Scientist: The target is a fluoroacetyl-CoA-specific thioesterase-like domain-containing protein from Actinomycetota: MSLEPGLQGSVSTVVVADNTALAQGTGPVRSLSTPAMVVLMEKAALRAIADHLPEDRATVGTHLDVSHLAPTRVGMTIKASATLTAVEGRRLLFEVSTEDEAGVVGRGTHERVVIVLEAFEHKLRNR

The starting binder is a nanobody, numbered sequentially rather than by an antibody scheme: DVQLVESGGGLVQAGGSLRVSCAASGRTFSIEAMGWFRQAPGKEREFVAAIDWKDGSTYYADSVKGRFTISRDSAKNTVYLQMNSLKPEDTAVYYCAADDYNMKIGGRPTGLFEYWGQGTQVTVSS

In silico complex, binder last:
């Protein structure tokens, strides 16, 4: 296991109608929804650590503190980036951001916790 | 990385049929979803169809339901779009898309595909 601060990941997509605020019911405008931006940020964090976990481990999201600072139109490309900034036992802290062709779209922090998959699924079944 | 190459586009008369295909290469073991989008000149790229790579569930835009069929060949990492009863309105560049995470909202793909092909032209003449 090699989870160390400095790990980075990114993902990109082309904004389409289905991931707009209008389509997702989160607002009246045809621009990238905040939930969709957050999905991209989480995917970037997952990408940053994808090759650094044993097969019996995964992570679950536990915190998001983000700002959505600019709209992204349908047809634009948006890129989410994540950097692992701290490892505190099982707790992973990321800085996350998004940008499109016009500049910064969003930024903030995200936390994930390392779990043992089988133990987590057992706990979930008994909840 | 995943690379996508579309093929099979061309010119066809209204009412006719055409099949386009898309072959994936690279880190294909990570693919969780594949789909097709299209873009006519001066219009926005729009969703056409998608397939969940694990369970084979299919999703279609209302404008193509009953006329288009998406299918896959998992052994070849290839997705197909069979287009029947073609109309001039179906004229567009058809893009293959793939993603290594199959996120759905409201029971259908979110359209947050990371990998895109170069596109293949489909022209439907009247």
């Amino acid at each position: 296991m090699s989870l160390e601060p400095g790990l980075q990941g990114s993902v990109s997509t082309v904004v389409v109608a289905d991931n707009t605020a209008l389509a997702q019911g989160t607002g009246p405008v045809r621009s990238l929804s905040t939930p969709a931006m957050v999905v991209l940020m989480e995917k970037a964090a997952l990408r940053a650590i994808a090759d650094h976990l044993p097969e019996d481990r995964a992570t679950v999201g536990t915190h998001l503190d983000v700002s959505h600072l600019a709209p992204t139109r349908v047809g634009m490309t948006i890129k989410a980036s994540a950097t692992l900034t701290a490892v505190e036992g099982r707790r992973l802290l990321f800085e996350v951001s998004t940008e499109d062709e016009a500049g910064v779209v969003g930024r903030g922090t995200h936390e994930r916790v390392v779990i043992v998959l089988e133990a987590f699924e057992h706990k979930l079944r008994n909840r | 990385d995943v690379q996508l190459v579309e093929s099979g586009g061309g010119l066809v008369q209204a009412g006719g049929s055409l099949r386009v295909s898309c072959a994936a290469s690279g880190r294909t073991f990570s693919i969780e979803a594949m789909g097709w989008f299209r873009q006519a000149p001066g219009k926005e790229r729009e969703f056409v169809a998608a397939i969940d790579w694990k369970d084979g569930s299919t999703y279609y835009a209302d404008s193509v339901k009953g006329r288009f069929t998406i299918s896959r060949d998992s052994a070849k990492n290839t997705v197909y779009l069979q287009m029947n009863s073609l109309k001039p309105e179906d004229t567009a560049v058809y893009y293959c898309a793939a993603d290594d995470y199959n996120m759905k909202i409201g029971g259908r793909p979110t359209g947050l595909f990371e990998y895109w092909g170069q596109g293949t032209q489909v022209t439907v003449s009247s």

Colleague: All the structures and binding outcomes here are computed predictions, not measurements.

Scientist: Can the Y101D variant out-bind the starting design?

Colleague: No, it is predicted to fall short. Y101, in the binder's CDR3 loop, rests against K43 on a target helix. Aspartate might seem a natural partner for that lysine, but the variant has no reliable modelled pose. A short, charged side chain may be a poor replacement for that packing. Tyrosine stays.

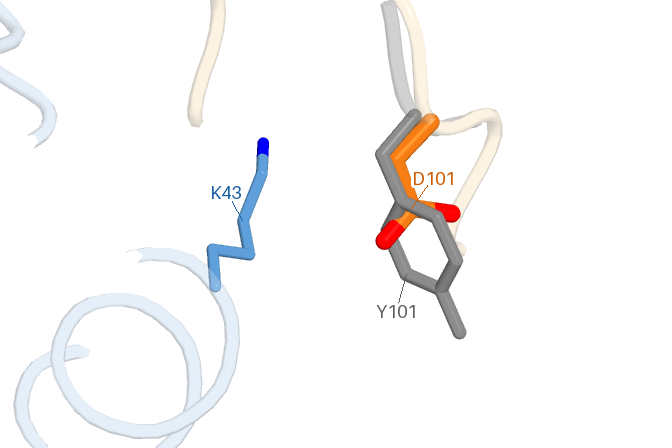
Y101D beside target K43, with the old side chain in gray, the new one in orange and the target in blue. Each close-up shows one of several predicted models, with close polar atoms joined by dashes; the discussion ignores those that don't recur across predictions.

Scientist: Does L112D hurt binding?

Colleague: Yes, it hurts predicted binding. L112, also in CDR3, nestles against the target's N19, A36, V39 and L40, a mostly nonpolar helical patch. With aspartate, the binder cannot be placed with any certainty. The likely problem is the cost of stripping water from a charged group to set it among those side chains. The substitution is dropped.

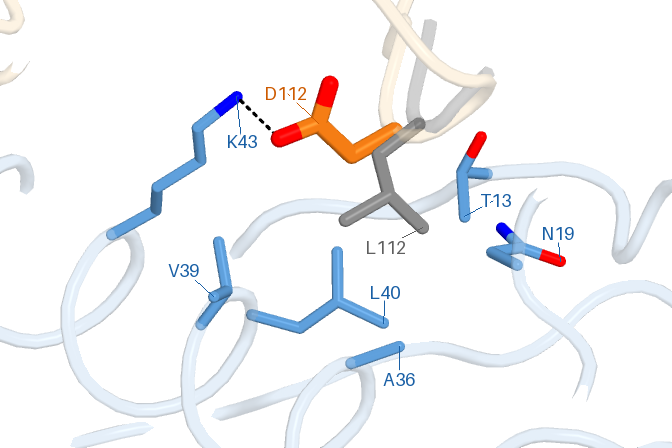
L112D with target T13, N19, A36, V39, L40 and K43.

Scientist: What is the expected effect of T110S?

Colleague: Essentially none. T110 in CDR3 only grazes the target's D18 and N19, and serine is just as marginal beside N19 and Q24. It keeps the hydroxyl and gives up a methyl group that appears to do little here. The starting design remains the current lead.

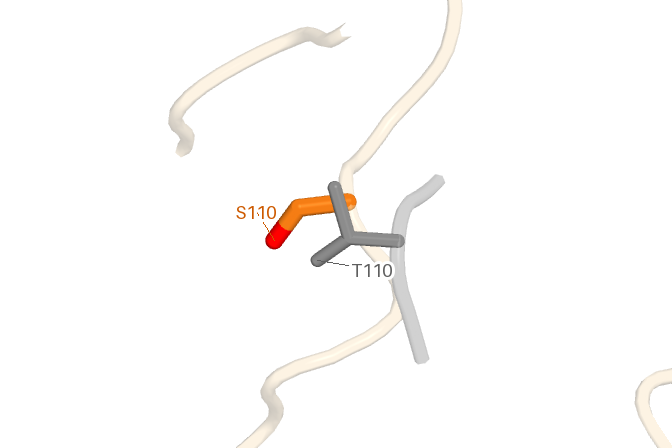
T110S, with no target residue near enough to be drawn.

Scientist: Can L112F out-bind the current lead?

Colleague: No, its predicted binding is weaker, so leucine stays. Phenylalanine is hydrophobic too, but its ring is larger and more rigid, and may not fit where leucine meets the target's A36, V39 and L40. That is only an inference, since this variant yields no dependable pose.

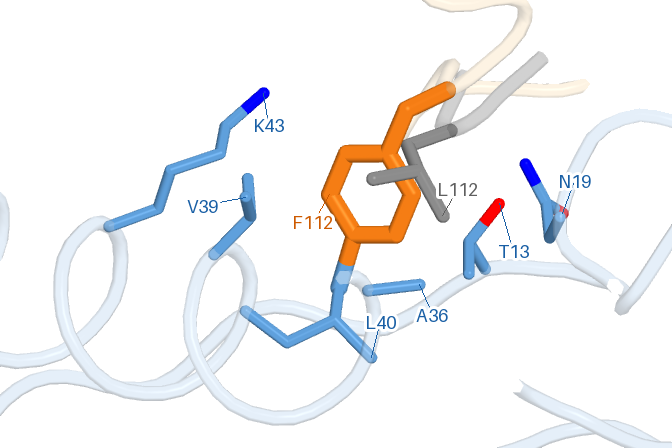
L112F among target residues including N19, A36, V39 and L40.

Scientist: Does E114Y hurt binding?

Colleague: Yes, it is predicted to. E114 in CDR3 lies against V11 on a target strand and forms a salt bridge with the target's R47. Tyrosine cannot supply that negative charge, and it adds bulk. Either could matter, and the variant's placement is too uncertain to tell which. Glutamate is retained.

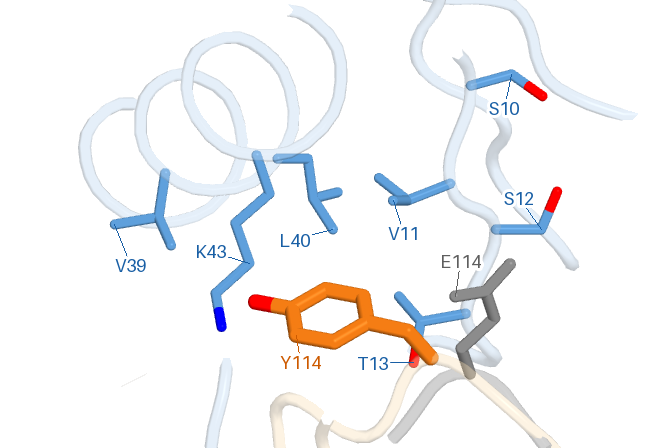
E114Y with target residues including V11, S12, T13 and K43.

Scientist: In short, what should M103I do to binding?

Colleague: It is expected to have no real effect. M103 in CDR3 touches the target's V39, while isoleucine touches both V39 and K43. Either hydrophobic side chain seems adequate, and the added contact brings no clear benefit. The current lead keeps methionine.

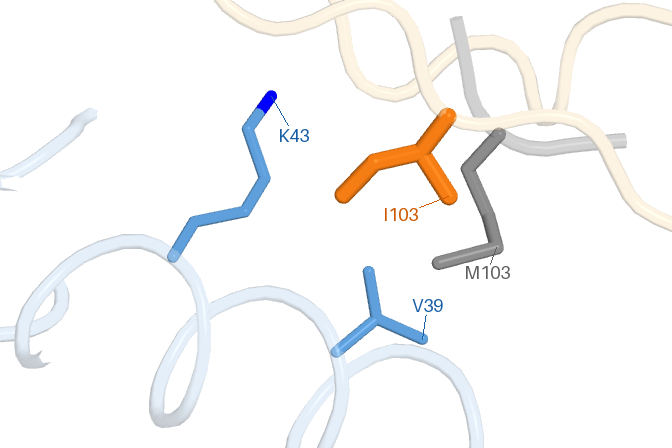
M103I beside target V39 and K43.

Scientist: Can the G111L variant out-bind the current lead?

Colleague: Yes, the prediction is that it can. G111 in CDR3 hydrogen-bonds through its backbone to the target's N19. Leucine preserves that bond and adds a side chain that leans on the target's D18, while binder M103 gains contact with target K43. The extra packing may explain the gain, and replacing a flexible glycine could also steady the loop. G111L is carried forward.

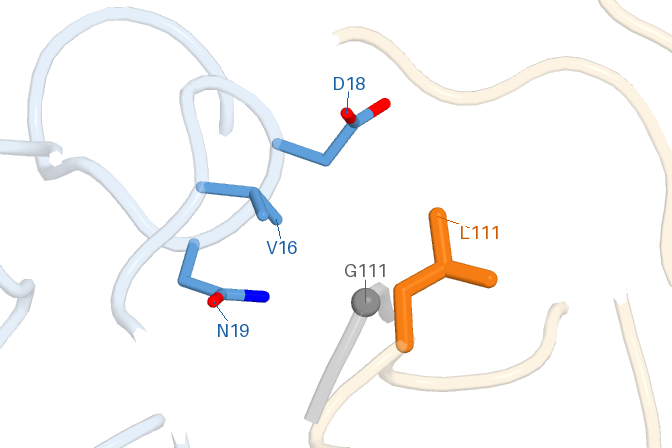
G111L with target V16, D18 and N19.

Scientist: Does R27K hurt binding?

Colleague: No, predicted binding is essentially unchanged. R27, in the binder's CDR1, forms a salt bridge with target D51, whereas lysine has the same charge but finds no lasting contact. That suggests this bridge, outside the main site, contributes little. Arginine stays.

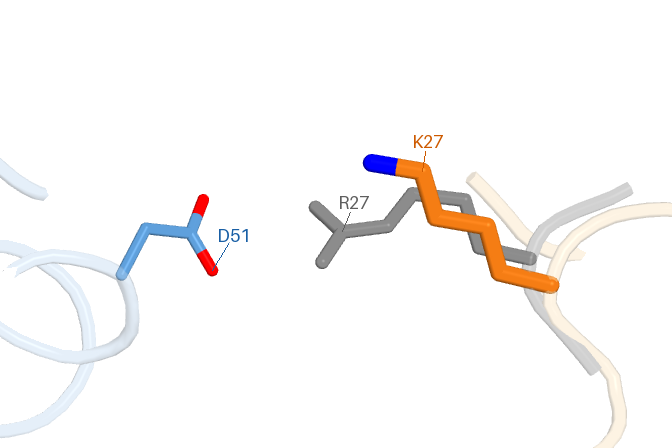
R27K beside target D51.

Scientist: What is the expected effect of Y101Q?

Colleague: It is expected to enhance binding. Tyrosine lies against the target's K43 and L46 and hydrogen-bonds to the L46 backbone. Glutamine gives up L46 and concentrates on K43: it packs there, bonds to that residue's backbone, and also bonds to it through its own backbone. A neutral, flexible amide seems to suit this helix.

The binder's framework gains contacts as well. R45 makes a backbone-to-backbone hydrogen bond with target A17, the F47 backbone bonds to target D18, and W116 meets target V16. Some of the benefit may therefore come from how the whole nanobody sits. Y101Q joins G111L in the current lead.

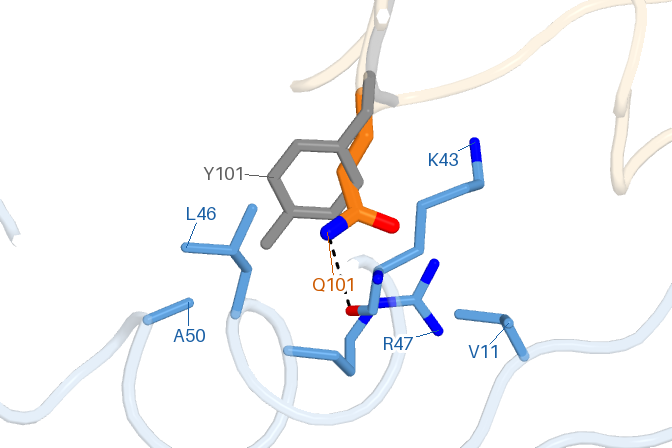
Y101Q with target V11, K43, L46, R47 and A50.

Scientist: Can Q101D out-bind that design?

Colleague: No, it falls short in the predictions. Aspartate still touches the target's K43, but glutamine's hydrogen bonds disappear and no salt bridge replaces them. Binder E114 also loses a hydrogen bond to the backbone of target S12. Aspartate has now fared worse than both tyrosine and glutamine, so a nearby opposite charge is apparently not enough without suitable reach and geometry. Q101 stays.

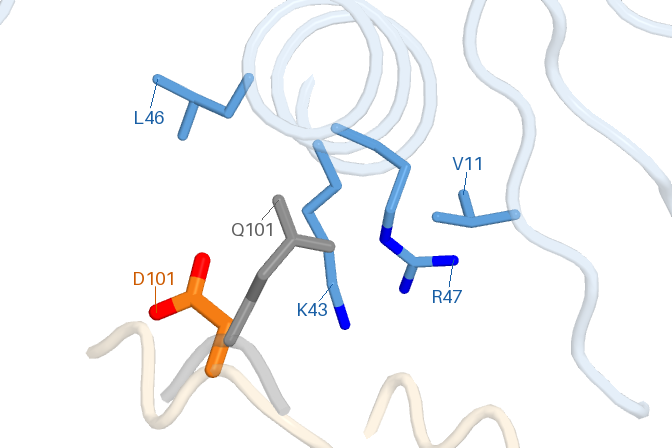
Q101D with target V11, K43, L46 and R47.

Scientist: Does L112F hurt binding with G111L/Y101Q in place?

Colleague: Yes, predicted binding is far weaker. Phenylalanine reaches the same target residues as leucine, N19, A36, V39 and L40, and presses against K43 too, but the hydrogen bond from its backbone to K43 is missing. The ring may push the loop out of position, so touching the same patch need not mean fitting it. Leucine is kept.

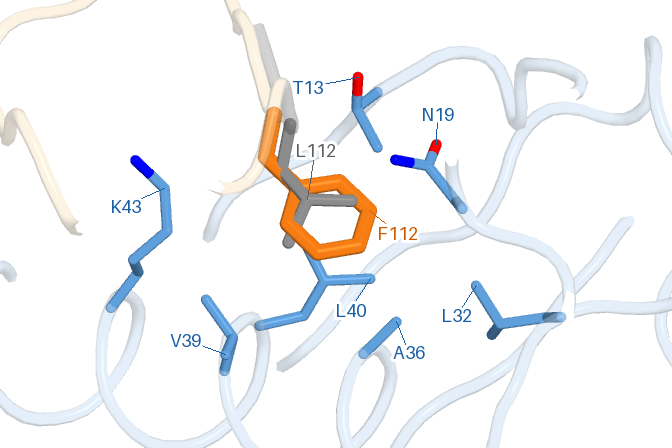
L112F among target residues including L32, A36, V39, L40 and K43.

Scientist: What should I expect from D100P?

Colleague: Stronger predicted binding. D100 in CDR3 has a salt bridge with the target's R47, which proline hardly reaches. However, binder Q101 now hydrogen-bonds to R47. Binder E114 meanwhile loses its contact with target V11 and its bond to the S12 backbone, so the contacts alone do not explain the gain. Proline restricts the backbone and might hold the loop in a useful shape. The current lead becomes D100P/Y101Q/G111L.

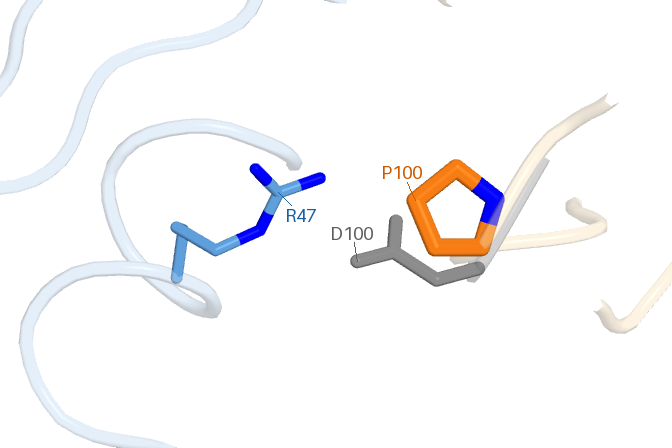
D100P beside target R47.

Scientist: Can the D99E variant out-bind the current lead?

Colleague: No, it is predicted to bind less well. Both acids form a salt bridge from this CDR3 position to the target's K43, so the contacts offer no explanation. Perhaps glutamate's extra methylene makes the same pairing more strained or more costly to hold still. Aspartate stays.

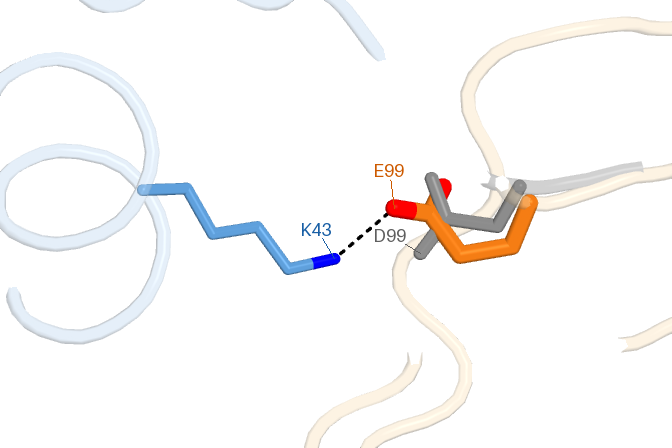
D99E beside target K43.

Scientist: Does L112Q hurt binding?

Colleague: No, computed binding is about the same. Glutamine keeps leucine's packing with target V39 and L40 and its backbone bond to K43. It trades contact with N19 for T13, and hydrogen-bonds to the backbone of A36. This step suggests that the site accepts a polar residue if it is neutral, fits the space and finds a bonding partner. With no advantage to the substitution, leucine remains.

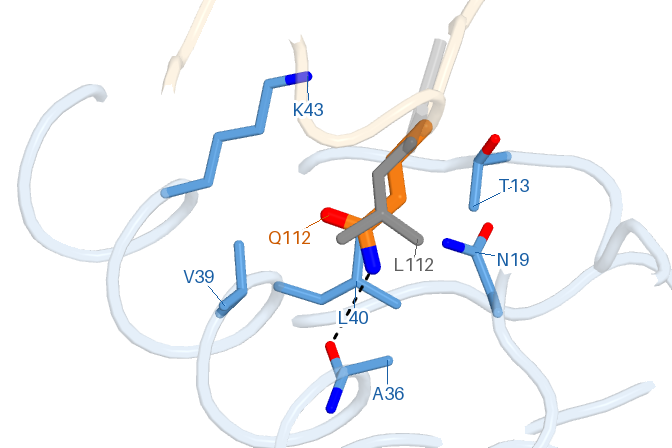
L112Q with target T13, N19, A36, V39, L40 and K43.

Scientist: What is the expected effect of F113M?

Colleague: It is expected to improve binding. With either side chain, this CDR3 position hydrogen-bonds through its backbone to T13 on a target strand. Next door, binder L112 loses touch with target A36, so the contacts do not account for the improvement. A slimmer, more flexible side chain may let the loop settle more comfortably. F113M is kept.

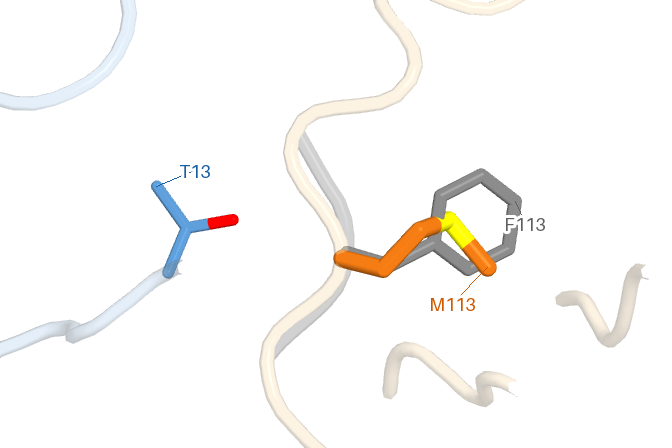
F113M beside target T13.

Scientist: Which design is best overall?

Colleague: D100P/Y101Q/G111L/F113M, which has a confidently modelled interface and is predicted to bind far better than the start: DVQLVESGGGLVQAGGSLRVSCAASGRTFSIEAMGWFRQAPGKEREFVAAIDWKDGSTYYADSVKGRFTISRDSAKNTVYLQMNSLKPEDTAVYYCAADPQNMKIGGRPTLLMEYWGQGTQVTVSS

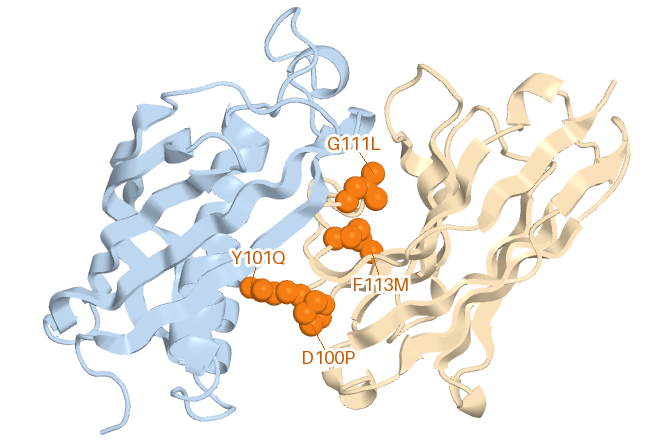
The whole final complex, with the target in pale blue, the binder in pale orange and the D100P/Y101Q/G111L/F113M side chains as orange spheres.

Scientist: So what does this target want from a binder?

Colleague: The predictions favor a CDR3 that meets the target's K43 and R47 with well-placed partners. On the binder, that means a short aspartate at 99 for K43, glutamate at 114 for R47, and a neutral glutamine at 101 that hydrogen-bonds to both. More negative charge is not automatically better, since proline beats aspartate at 100.

For the target's patch around V39 and L40, they favor a medium-sized, uncharged residue at binder position 112, either leucine or glutamine. On either side, they prefer leucine at 111 against target D18, and methionine at 113, whose backbone bonds to target T13. Binder positions 27, 103 and 110 tolerate the conservative substitutions tried.

The framework also forms part of the modelled interface, though no step tests it. Binder F37 and W116 cover target V16, with W116 also on V14. Binder E44 pairs with target R30, and the backbones of binder R45 and F47 bond to target A17 and D18, respectively.

In the binder, the predictions argue against aspartate at 101 or 112, lengthening the acid at 99, trading the acid at 114 for tyrosine and, most strongly, phenylalanine at 112.